Engineer: A tryptophan in one strand of our target, a CARDB domain-containing protein from Katanobacteria, lies against the starting nanobody's framework.

The target sequence: MGQVLPTQFQGENASIPWVLSFTWATTVSSPTSVTAYKNGSDVSSTVLSGSNSVSGTNLTLKNLGSTTGGELYIIDIVVAVDGVTDEWWLPVQVLKETTGKTT

The starting nanobody: QVQLQESGGGLEQPGGSLRLSCATSGVISSFNQVGWYRQAPGKQRELVATFLIGGIILYADFVEGRFTISRDNAKNTVYLQMNGLRPEDTAVYYCHASRNSRDGLESYDYWGQGTQVTVSS

What else meets there?

Analyst: Structures and outcomes here are all computed, not measured. Numbering is sequential along each chain, with no antibody scheme. That tryptophan is target W18, touching binder L47 and L58. In CDR2, binder G55, I57 and Y59 hydrogen-bond backbone to backbone with target T23, S21 and V19, like an added strand. Binder I56 nestles among target L20, F22, W24 and W88.

Engineer: Would L52V+L58F+R99K+R102D outcompete the starting design?

Analyst: No, it is predicted to lose. Binder L52 originally rests against target L5 and P6, and L58 against Q8, W18 and L20, while neither arginine has a steady partner. The variant has no reliable pose, so I cannot single out a mutation.

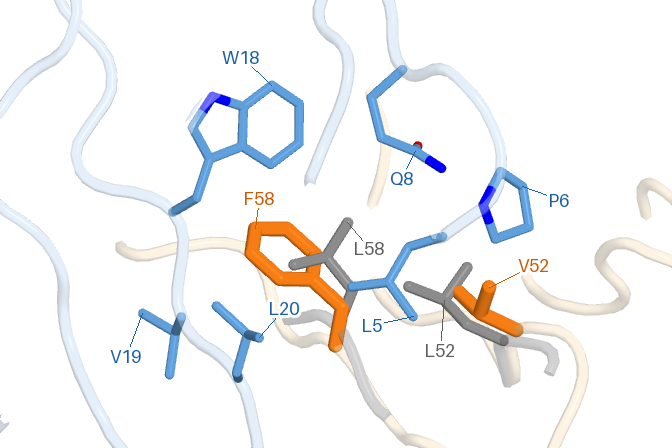
L58F and L52V overlaid on the earlier pose near target L5, P6, Q8 and W18, with old side chains gray, new ones orange and target residues blue. Throughout, dashed lines are the polar contacts of just the one model drawn; the text follows the consensus of the predictions, so the two can differ.

Engineer: Is Q33T+G54F+I56D+Y59R a stronger binder?

Analyst: No, it is modelled as weaker, with no dependable placement. Aspartate puts charge where I56 meets hydrophobic target residues, and threonine may not preserve Q33's hydrogen bond to target Q8. Either could matter.

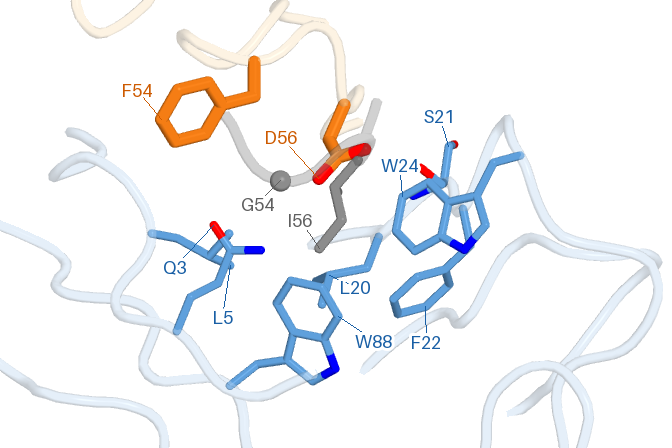
I56D and G54F beside target L20, F22, W24 and W88.

Engineer: Which way does L52V alone shift affinity?

Analyst: Sharply upward in the prediction, making it the incumbent. The shorter side chain keeps target P6 but lets go of L5, and binder L58 loses target W18. Those losses don't explain the gain.

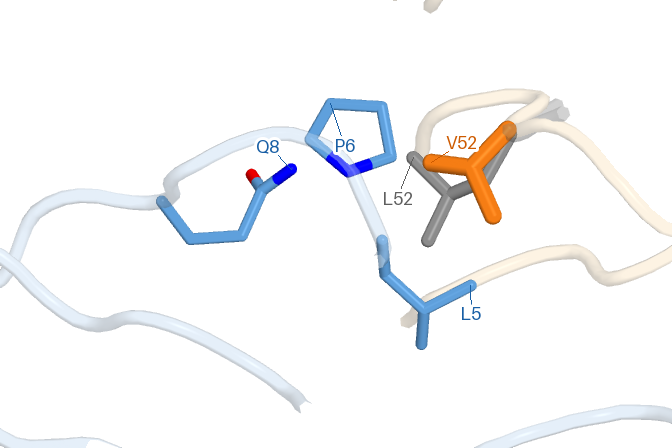
L52V beside target L5, P6 and Q8.

Engineer: Is I56M+I57L an improvement on the incumbent?

Analyst: No, it is a predicted step backward. M56 adds target L5 and W24 to the L20, F22 and W88 that isoleucine touches. However, L57 loses the contact with target T23, and binder G55 loses its backbone pairing there. Both isoleucines branch at the beta carbon, which suits strands, so replacing them may loosen the pairing.

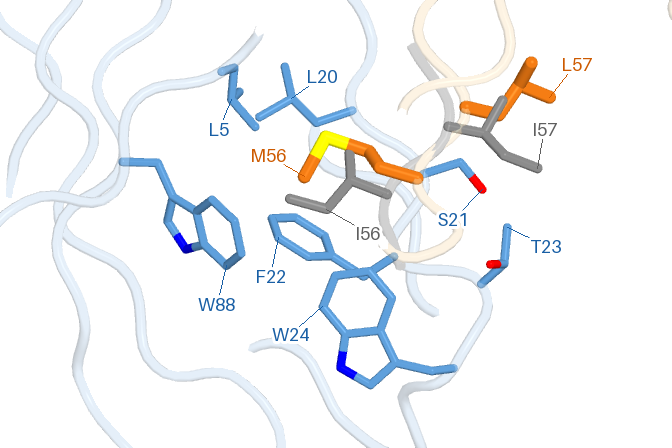
I56M and I57L near target L20, F22, T23 and W88.

Engineer: How does binding shift, if at all, with I57R?

Analyst: It shifts steeply downward in the model. Arginine keeps the backbone bond to target S21 and the contact with T23. Binder Q33, Y37 and Q44 even gain contacts with target T7, F9 and G11, respectively. Contacts don't account for the drop, though a long, charged side chain may suit this strand poorly.

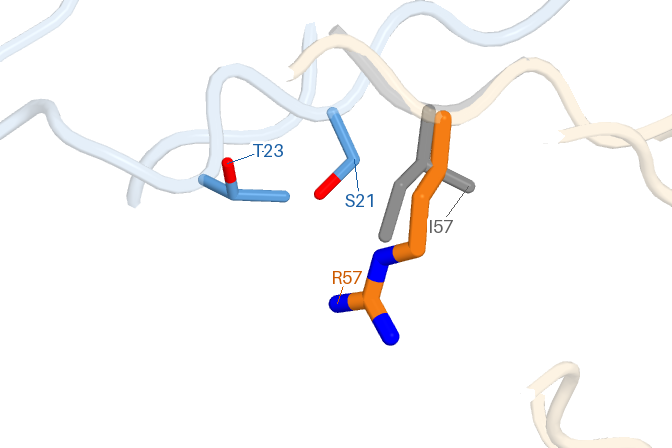
I57R beside target S21 and T23.

Engineer: Does T50D leave affinity intact?

Analyst: No, predicted affinity plunges, and the pose becomes uncertain. Binder T50 only grazes target Q8. My inference is that a carboxylate at this spot loses water without finding a compensating partner.

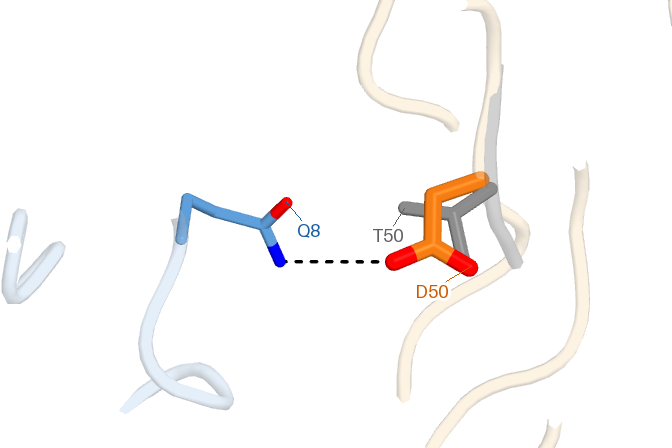
T50D beside target Q8.

Engineer: Would S98T outcompete the incumbent?

Analyst: Plausibly not; they are computed as evenly matched. This CDR3 serine has no lasting contact, and threonine, a methyl group larger, merely brushes target P6. The incumbent stays.

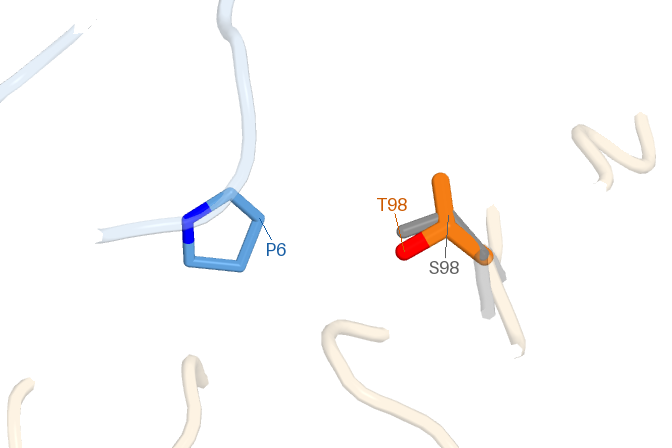
S98T beside target P6.

Engineer: Does V52R+I53T+I56L+Y59F bind more strongly?

Analyst: No, it is predicted to be far weaker, and no trustworthy pose emerges. Arginine brings length and charge where V52 meets target P6, while leucine reshapes the side chain against target L20, F22 and W88. Both are suspects, but neither is isolated.

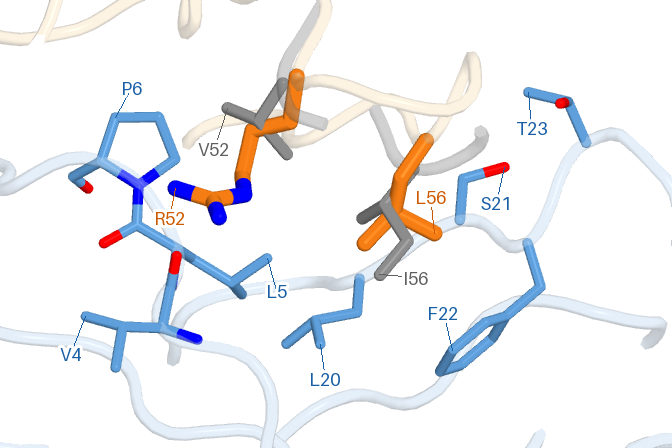
I56L and V52R overlaid on the earlier pose near target P6, L20 and F22.

Engineer: Predict the direction for G55E+L58F+R99K+N100Q.

Analyst: Downward; affinity likely drops a long way. Binder G55 bonds to target T23 and may need glycine's backbone freedom. Phenylalanine may crowd L58's place against target Q8 and L20. With no settled pose, both remain conjecture.

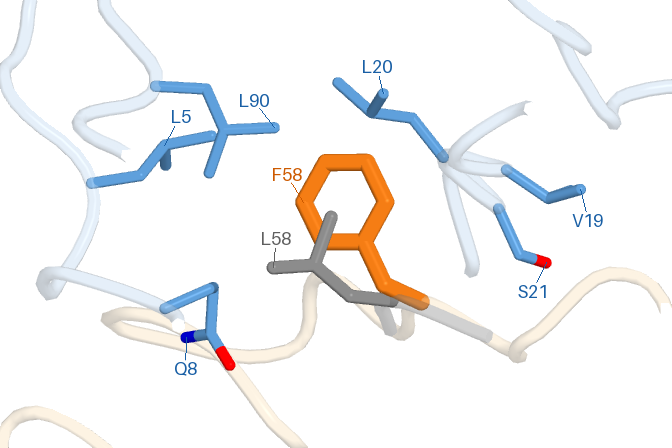
L58F overlaid on the earlier pose near target Q8, L20 and L90.

Engineer: Is Q33R+G55E+I57T+L58F an improvement?

Analyst: No, it is a large predicted step backward, again without a credible pose. All four original residues engage the target, including Q33 at target P6 and Q8. Every variant carrying L58F so far loses, though always alongside other mutations.

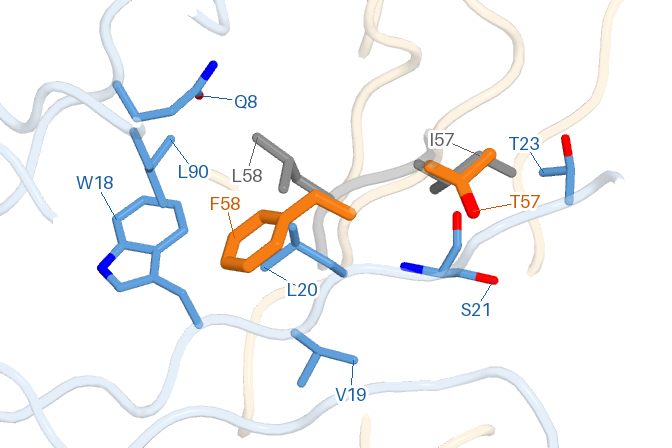
L58F and I57T overlaid on the earlier pose near target Q8, L20, S21 and T23.

Engineer: How does binding respond to Y59F+R99K+R102D+S107E?

Analyst: It shifts strongly upward in the prediction, giving a new incumbent. Binder S107 has no steady partner, whereas E107 reaches target P6 and T7 and hydrogen-bonds to T7, including its backbone. F59 keeps the backbone bond to target V19 and leans on V19 instead of S21. K99 and D102 stay unengaged. Binder Q33 and Y37 gain bonds to the backbone of target T7 and F9, and Q44 meets G11. Glutamate's reach is an attractive explanation, but the four mutations share the credit.

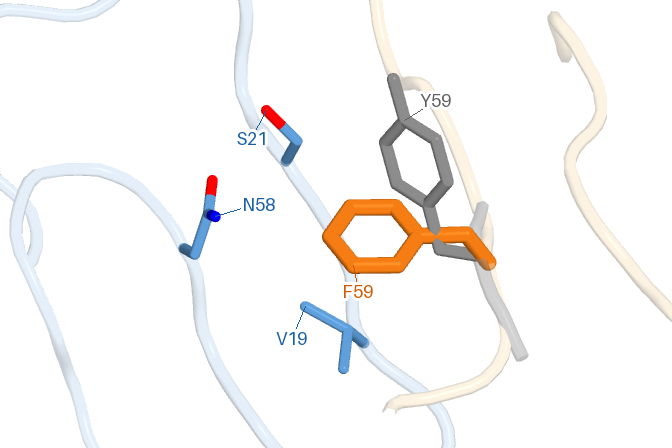
Y59F beside target V19, S21 and N58.

Engineer: Does affinity survive F59Y+E107Y intact?

Analyst: No, modelled affinity falls heavily. Y59 retains target V19 and regains S21, but Y107 only skims T7, without glutamate's hydrogen bonds. Binder Y37 also loses target F9, and Q44 loses G11. That points toward position 107, without clearing 59.

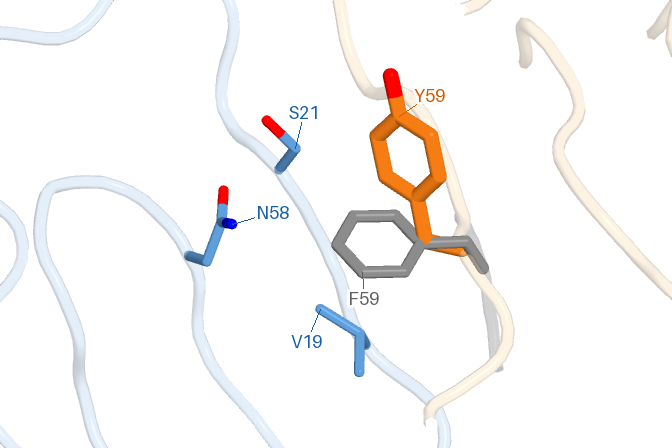
F59Y beside target V19, S21 and N58.

Engineer: Would I56Y+I57T+F59Y+E107Y beat the incumbent?

Analyst: No, it is expected to lose badly, and its placement is unresolved. It repeats the previous round's mutations, adds a bulky ring where I56 meets target L20, F22 and W88, and makes position 57 more polar beside target T23. Their separate effects are unknown.

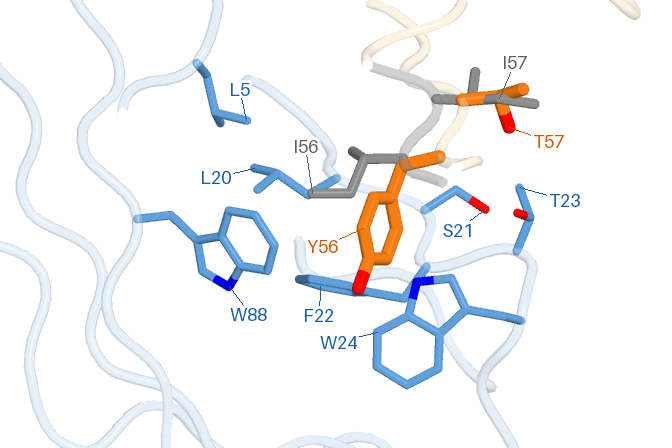
I56Y and I57T overlaid on the earlier pose near target L20, F22, T23 and W88.

Engineer: Is V52S a stronger binder?

Analyst: No, it is computed to be weaker. Serine still touches target P6, while binder Q44 loses target E97. A small polar side chain presumably covers the proline ring less well than valine.

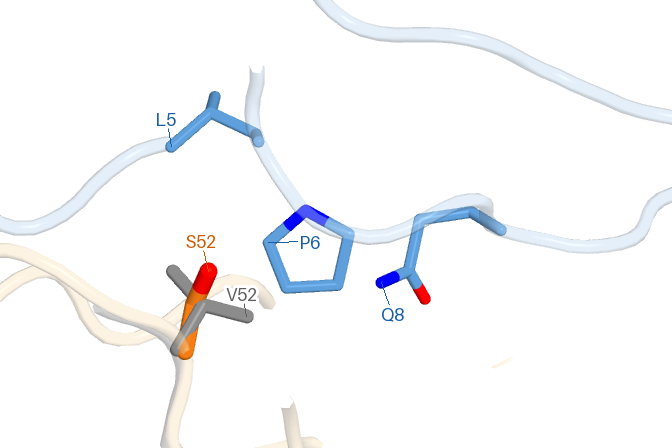
V52S beside target L5, P6 and Q8.

Engineer: Which direction does V52Y+E107F take affinity?

Analyst: Far downward, by prediction, with no convincing pose. Tyrosine may be too large beside target P6, and phenylalanine's ring cannot reproduce glutamate's hydrogen bonds to target T7.

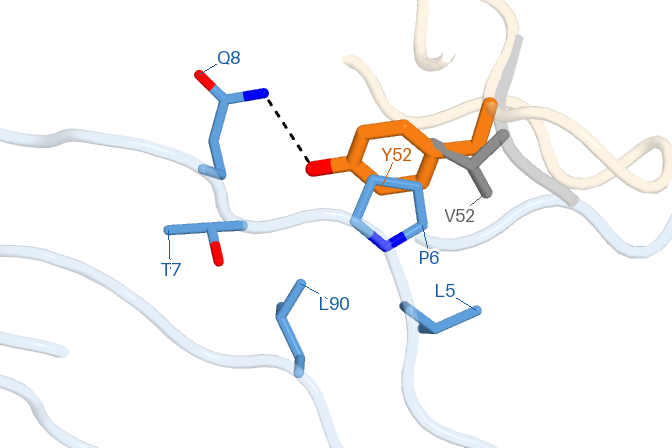
V52Y near target L5, P6 and T7.

Engineer: Is V52L+I57V an improvement on the incumbent?

Analyst: Yes, a predicted improvement, and it takes over. L52 regains target L5 alongside P6. V57, smaller than isoleucine but still beta-branched, keeps the backbone bond to target S21 and the contact with T23. Valine beats leucine at 52 in the starting background, so either that preference depends on context or I57V outweighs a cost.

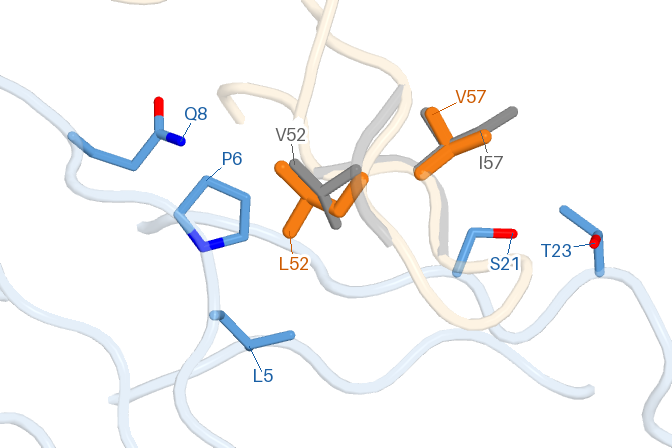
I57V and V52L near target L5, P6, S21 and T23.

Engineer: Which design comes out best overall?

Analyst: That last one, with a confidently modelled interface and predicted binding far above the start. Position 52 is back to leucine, so the net mutations are I57V+Y59F+R99K+R102D+S107E.

Its sequence: QVQLQESGGGLEQPGGSLRLSCATSGVISSFNQVGWYRQAPGKQRELVATFLIGGIVLFADFVEGRFTISRDNAKNTVYLQMNGLRPEDTAVYYCHASKNSDDGLEEYDYWGQGTQVTVSS

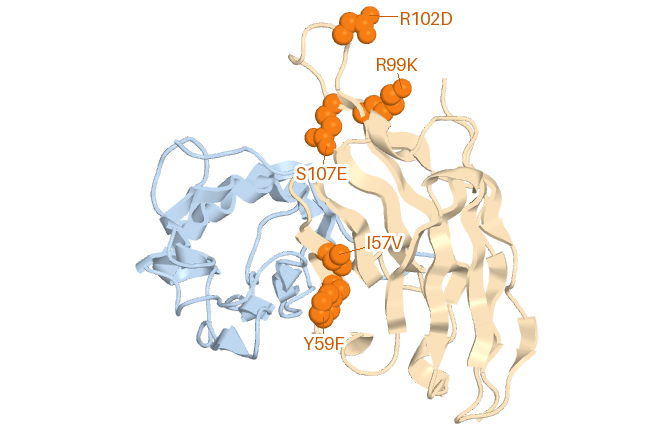
The final complex, with the target pale blue, the binder pale orange and side chains that differ from the start as orange spheres.

Engineer: What does this target want from a binder?

Analyst: The predictions favor CDR2 backbone pairing with target V19, S21 and T23, through binder F59, a beta-branched hydrophobic residue at 57, and G55. They favor leucine or valine at 52 against target P6, and keeping I56 and L58 against the hydrophobic patch around target L20. The best design also has Q33 and E107 hydrogen-bonding to target T7, and framework Y37 bonding to target Q8 and F9, which suggests that stretch wants polar partners with reach.

They disfavor aspartate at 50, serine at 52 and arginine at 57. Aromatic rings at 52, 56, 58 and 107, and glutamate at 55, also appear only in losing variants, but always with other mutations, so those warnings are less certain.